# Designing a nanobody against a phage connector protein

The target is a phage gp6-like head-tail connector protein from Enterobacterales, possibly a single domain of it.

Target sequence: MRTTRVTLRLSRAVSDVMLDDIKAIIPADALQVFINQLDETHYATLECIQTEQNCSLIASALVVWRLLGHIKSLTYRNGDVLRDVSDASQFQIFTMLRAPLTVLAVH

Starting nanobody: QVQLQESGGGLVQAGGSLRLSCAVSGITFSILYMYWYRQAPGKQRELVAIISIKGVTKYADSAKGRFTISRDNTKNTVYLQMDNLKPEDTAVYYCNALRGLDSYWGQGTQVTVSS

The predicted pose of the binder on its target:
Amino acid sequence: MRTTRVTLRLSRAVSDVMLDDIKAIIPADALQVFINQLDETHYATLECIQTEQNCSLIASALVVWRLLGHIKSLTYRNGDVLRDVSDASQFQIFTMLRAPLTVLAVH
Amino acid sequence: QVQLQESGGGLVQAGGSLRLSCAVSGITFSILYMYWYRQAPGKQRELVAIISIKGVTKYADSAKGRFTISRDNTKNTVYLQMDNLKPEDTAVYYCNALRGLDSYWGQGTQVTVSS
Repeated sequence: MRTTRVTLRLSRAVSDVMLDDIKAIIPADALQVFINQLDETHYATLECIQTEQNCSLIASALVVWRLLGHIKSLTYRNGDVLRDVSDASQFQIFTMLRAPLTVLAVH
Repeated sequence: QVQLQESGGGLVQAGGSLRLSCAVSGITFSILYMYWYRQAPGKQRELVAIISIKGVTKYADSAKGRFTISRDNTKNTVYLQMDNLKPEDTAVYYCNALRGLDSYWGQGTQVTVSS
């Protein structure tokens, strides 16, 4: 395997404010975006190559939009592990984004 | 080398206005999240305002309605317009930029509001 990917699942509300930021800061060849217009809770699925730089940039965007009041919850999933991480620090978010097979739901 | 340079501070009478500028060099400005913080003597540094990459803003309660953060990507500069200044606004004002895990700070500019 050349690279591994982290998955973000964004609600419609979060997608409306943060999706363009992510597209602006992550190289296009490292990011895939899938839209499910029928699902307001998991409206956008982003798959991003888990480089240190990409994960650090995503972590900063998440913290900024949480500070701006547009992110209400963060839920971490890795296999059978499911955790509410809504209050995680920027460094904790970065570390989670670097873990293999991570899915982070952002509402 | 990333540099953040604040300017526009000074002494002003209560009720007056000042406009702070923060010029950014050495890094791509258009993808930075930009902040203004302030620190009064003996107090912790506090967030005053934030502006996102796309210009969405948020203010501390103490600044709301009186202060306006803005950015000009053609000049690589973020601004803080401060109106109706009060003595409690007296502080060193710092601009701050966030890119990933890296945080960059200016040296600060003194704002003093006399009654």

Numbering runs sequentially along each chain and follows no antibody scheme. All structures here, and all gains or losses in binding, are computed rather than measured.

The nanobody starts against a largely helical surface. In its first binding loop, CDR1, Ile31 touches the target's Ile25, while Tyr33 hydrogen-bonds to Asp21 and rests on Ala61 and Val64. CDR2 lies across the target's Asp20, Asp21, Trp65, Leu67 and Leu68, with framework residue Leu47 also meeting Leu67. CDR3 covers the target's Ser56, Ser60, Gln90 and Phe94.

Each step makes one change to the running best, initially this design, and is compared with it.

## Step 1: Gly100Ile

What happens when this CDR3 glycine becomes a branched, hydrophobic isoleucine?

Result: Predicted binding is sharply reduced. Gly100 hydrogen-bonds through its backbone to the target's Ser60 and Gln90, whereas the variant has no reliable pose. Such a close approach may leave no room for a side chain.

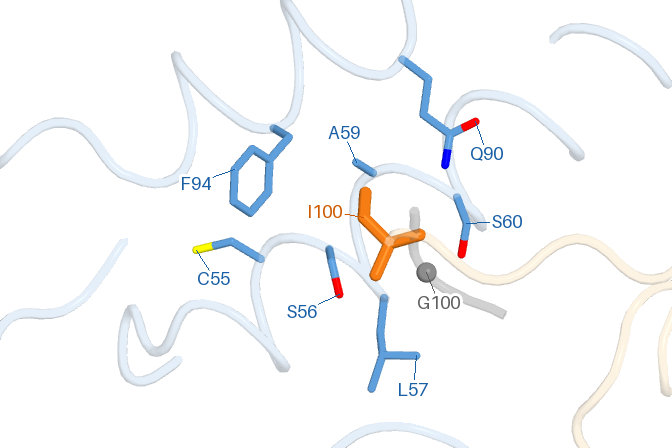
Gly100Ile laid onto the earlier pose near target Ser56, Ser60 and Gln90, with the old side chain gray, the new one orange and target residues blue. These views use one predicted model apiece and draw its polar contacts as dashes; the text counts only contacts that most of the models share.

## Step 2: Gly100Tyr

How does an aromatic ring fare in the same place?

Result: The change is predicted to be highly damaging. Tyrosine offers a hydrogen-bonding group of its own, but no dependable arrangement replaces the glycine's backbone bonds. Crowding is again a plausible cause.

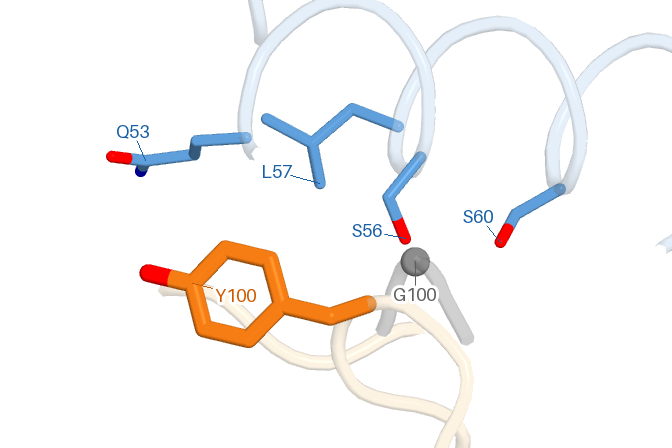
Gly100Tyr with target Gln53, Ser56, Leu57 and Ser60.

## Step 3: Tyr33Phe

What does removing the hydroxyl from this CDR1 ring do?

Result: Predicted affinity is much lower, and the binder's placement becomes uncertain. Phenylalanine retains a ring that could cover the target's Ala61 and Val64, but cannot hydrogen-bond to Asp21. That bond probably helps hold the binder in position.

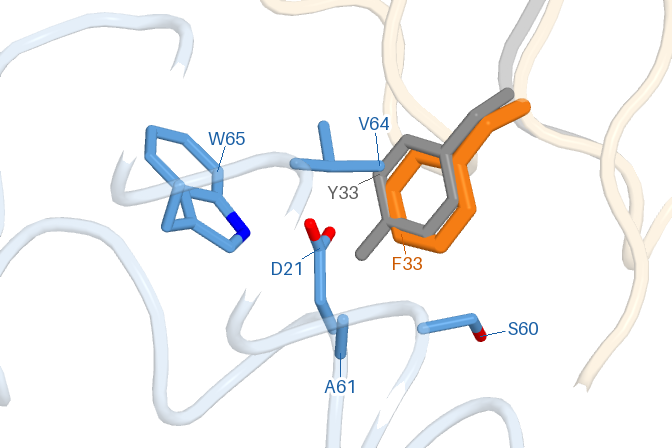
Tyr33Phe with target Asp21, Ala61, Val64 and Trp65.

## Step 4: Val56Leu

How does one extra carbon affect this CDR2 position?

Result: The variant underperforms badly in silico. Val56 rests against the target's Trp65, while leucine yields no trustworthy complex. Both are hydrophobic, so the difference may lie in leucine's longer reach or different branching.

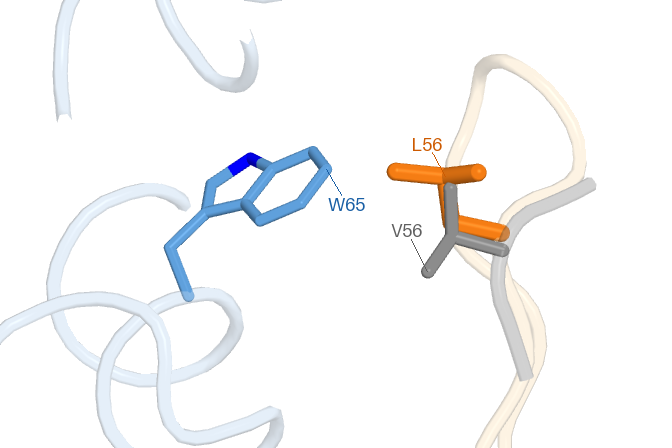
Val56Leu beside target Trp65.

## Step 5: Ile31Asp

What follows from putting a negative charge here in CDR1?

Result: The change is computed to be strongly unfavorable. Ile31 makes a nonpolar contact with the target's Ile25, and with aspartate the pose cannot be settled. A carboxylate there would likely give up water without finding a polar partner.

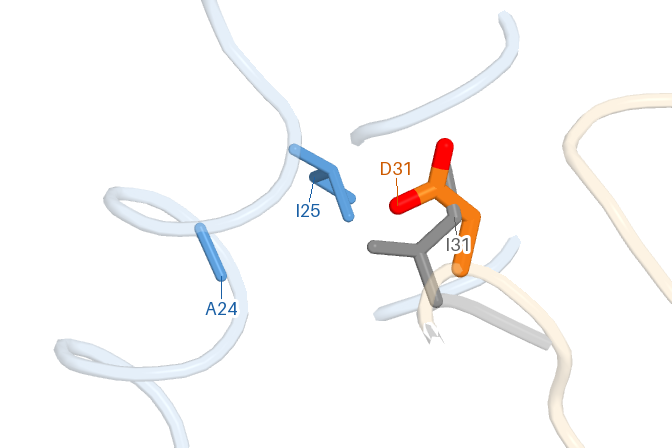
Ile31Asp with target Ala24 and Ile25.

## Step 6: Gly100Asp

How does the CDR3 site respond to a short acidic residue?

Result: Predicted binding is greatly reduced. Aspartate could in principle accept hydrogen bonds from the target's Ser60 or Gln90, the glycine's partners, yet no credible pose emerges. Polarity alone does not appear to make a side chain fit.

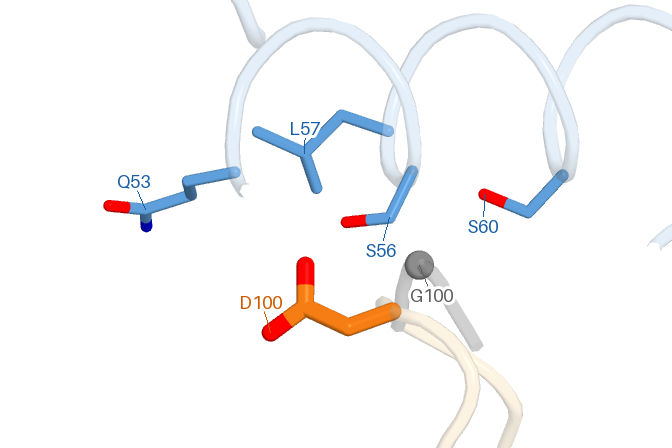
Gly100Asp with target Gln53, Ser56, Leu57 and Ser60.

## Step 7: Ser52Asn

What if this CDR2 serine is exchanged for an amide?

Result: Predicted affinity is far lower. Ser52 sits against the target's Trp65, but the asparagine variant cannot be placed with confidence. The larger group may crowd the tryptophan ring.

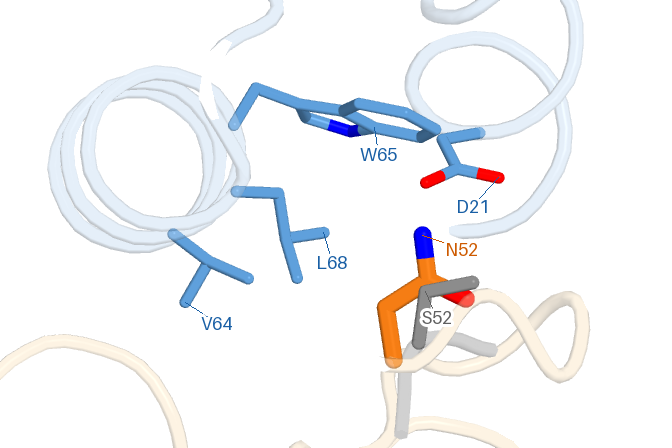
Ser52Asn with target Asp21, Val64, Trp65 and Leu68.

## Step 8: Gly100Ser

What does a small polar side chain do at position 100?

Result: Serine is predicted to be severely damaging too, leaving no convincing counterpart to the glycine's bonds with target Ser60 and Gln90. Since such varied replacements fare alike, the loop probably needs either glycine's tiny size or a backbone shape that other residues resist.

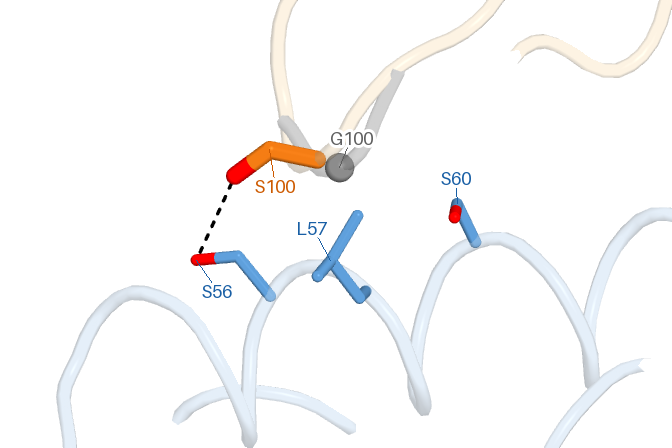
Gly100Ser with target Ser56, Leu57 and Ser60.

## Step 9: Ile53Arg

How does a positive charge fare in this part of CDR2?

Result: Predicted binding is reduced. Arginine keeps isoleucine's contact with the target's Asp21 and adds a salt bridge to it, while the binder's Ile50 gains contact with target Leu67. These gains do not explain the decline; perhaps immobilizing and dehydrating a long, charged side chain costs more than it returns. The starting design remains the running best.

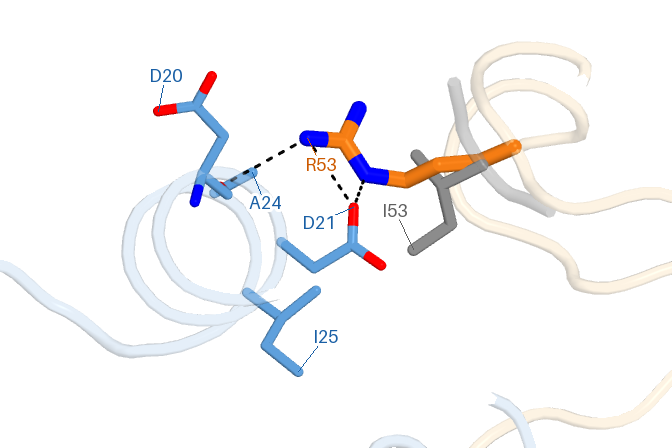
Ile53Arg with target Asp20, Asp21, Ala24 and Ile25.

## Step 10: Arg99Tyr

What comes of trading this CDR3 arginine for an aromatic residue?

Result: The variant outperforms the running best in silico and replaces it. Arg99 only grazes the target's Gln53 and Leu57, whereas tyrosine hydrogen-bonds to Gln53 and lies against Leu57. A ring with a polar tip seems well matched to this mixed patch. Elsewhere, the binder's Ile50 picks up target Leu67, and Gly100 loses its backbone bond to Ser60, suggesting that this bond is dispensable.

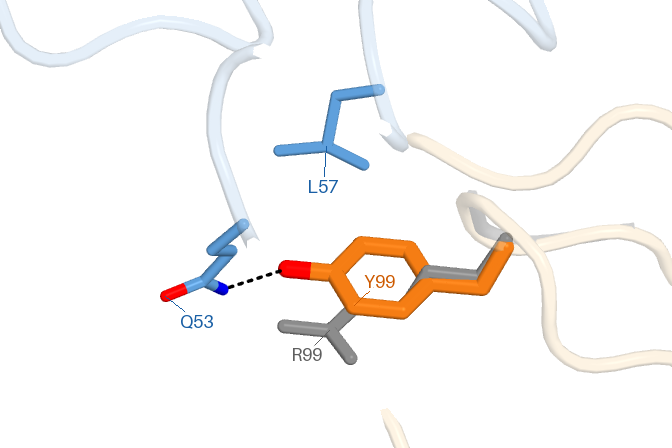
Arg99Tyr with target Gln53 and Leu57.

## Step 11: Leu101Met

How does an unbranched side chain compare with leucine here in CDR3?

Result: Predicted affinity is higher, and Met101 is carried forward with Tyr99. Methionine preserves leucine's contacts with the target's Ser56, Gln90 and Phe94, reaches Phe91 as well, and gains a backbone hydrogen bond to Ser56. Its flexible, sulfur-containing chain may settle more closely among the aromatic rings.

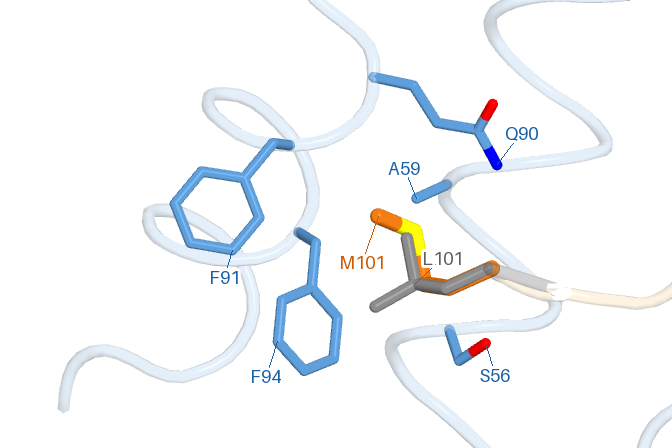
Leu101Met with target Ser56, Gln90, Phe91 and Phe94.

## Step 12: Leu98Trp

What happens when this CDR3 leucine becomes tryptophan?

Result: The change is computed to be very unfavorable. Leu98 nestles against the target's Ser60, while tryptophan loses that contact and merely brushes Gln90. Framework Leu47 also parts from target Leu67, so a poorly fitting ring may be shifting the whole binder.

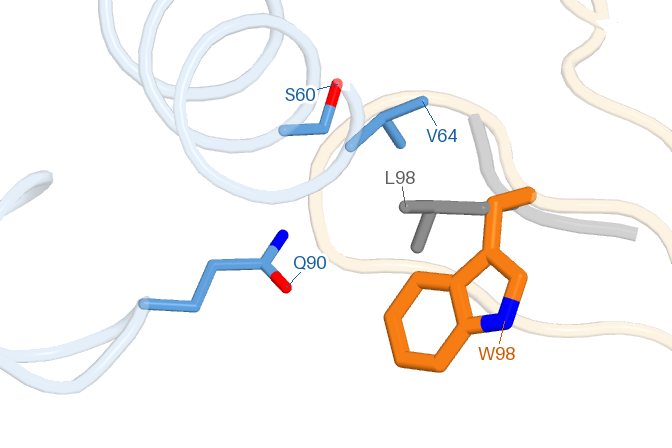
Leu98Trp with target Ser60, Val64 and Gln90.

## Step 13: Tyr33Leu

How does an aliphatic residue compare with the CDR1 tyrosine?

Result: Predicted binding is heavily reduced, with no reliable pose. Leucine lacks both the ring that covers target Ala61 and Val64 and the hydroxyl that bonds to Asp21. As with phenylalanine, hydrophobic character alone seems insufficient.

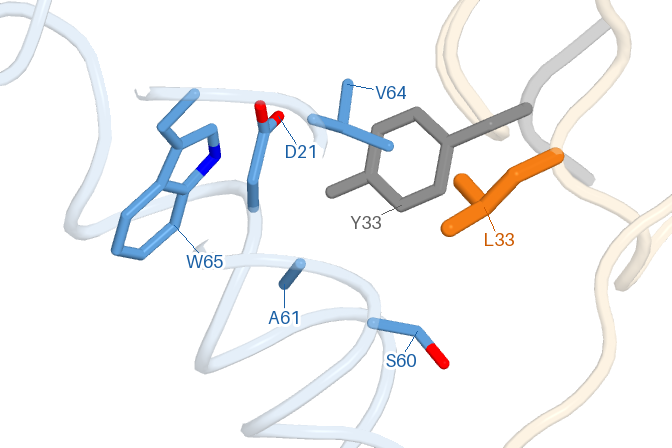
Tyr33Leu with target Asp21, Ala61, Val64 and Trp65.

## Step 14: Ile53Leu

What does moving the branch point of this CDR2 side chain do?

Result: The change is predicted to be advantageous and joins Tyr99 and Met101 in the running best. Leucine touches the target's Asp21 just as isoleucine does, but the binder's neighboring Lys54 now forms a salt bridge with target Asp20. The new shape may let the loop position that lysine better.

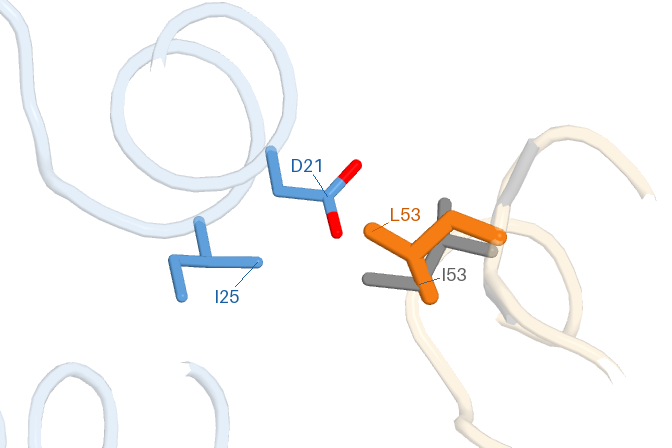
Ile53Leu with target Asp21 and Ile25.

## Step 15: Tyr33Leu

How does this change behave with Leu53 in place?

Result: Once more, the variant underperforms by a wide margin in silico and cannot be positioned reliably. In the running best, Tyr33 both hydrogen-bonds to and presses against target Asp21, besides covering Ala61 and Val64. The altered CDR2 apparently cannot compensate for its loss.

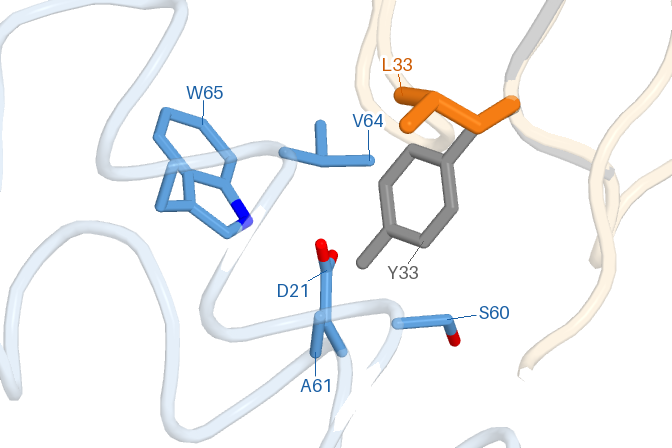
Tyr33Leu laid onto the earlier pose, with target Asp21, Ala61, Val64 and Trp65.

## Step 16: Leu98Ile

What does swapping leucine for its isomer do in CDR3?

Result: Predicted affinity is lower, so Leu98 stays. Isoleucine only skims the target's Ser60, and the binder's Met101 loses target Phe94. Tyr33 gains a hydrogen bond to target Trp65 and Ile50 gains contact with Leu68, apparently without offsetting those losses. Together with the tryptophan result, this suggests that leucine's particular shape seats the loop.

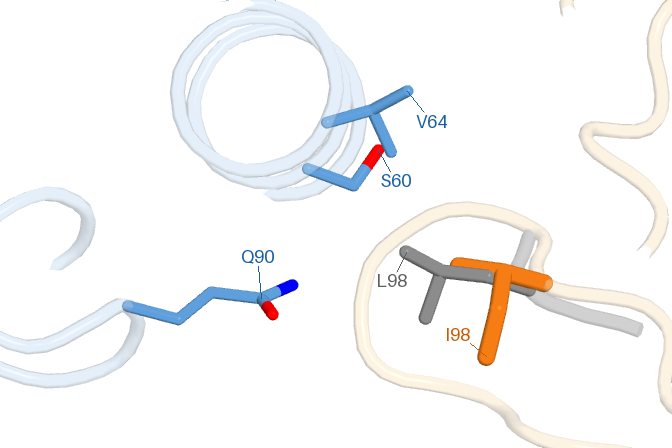
Leu98Ile with target Ser60, Val64 and Gln90.

## The final design

The best design overall combines Ile53Leu, Arg99Tyr and Leu101Met. Its predicted binding is greatly improved over the start, and its interface is modelled with confidence.

Final sequence: QVQLQESGGGLVQAGGSLRLSCAVSGITFSILYMYWYRQAPGKQRELVAIISLKGVTKYADSAKGRFTISRDNTKNTVYLQMDNLKPEDTAVYYCNALYGMDSYWGQGTQVTVSS

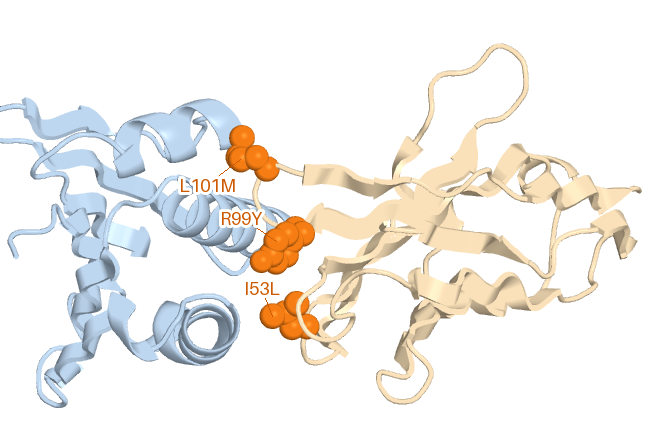
The final complex, with the target pale blue, the binder pale orange and side chains that differ from the start as orange spheres.

## What this target wants from a binder

In CDR1, the predictions favor hydrophobic Ile31 against the target's Ile25, and Tyr33 with its hydroxyl bonded to Asp21 and its ring over Ala61 and Val64.

In CDR2, they favor compact Ser52 and Val56 against the target's Trp65, and Leu53 beside Asp21, with Lys54 pairing with Asp20. The binder's Leu47, Ile50 and Lys58 contact the target's Leu67 and Leu68 region, though no step tests them.

In CDR3, they favor Leu98 on the target's Ser60, Tyr99 spanning Gln53 and Leu57, glycine at 100 with its backbone bonded to Gln90, and flexible Met101 against Phe91 and Phe94.

The predictions argue against adding a side chain at binder position 100, removing the hydroxyl at 33, enlarging 52 or 56, or reshaping 98. They also disfavor aspartate at 31 and arginine at 53, even though the latter forms a salt bridge.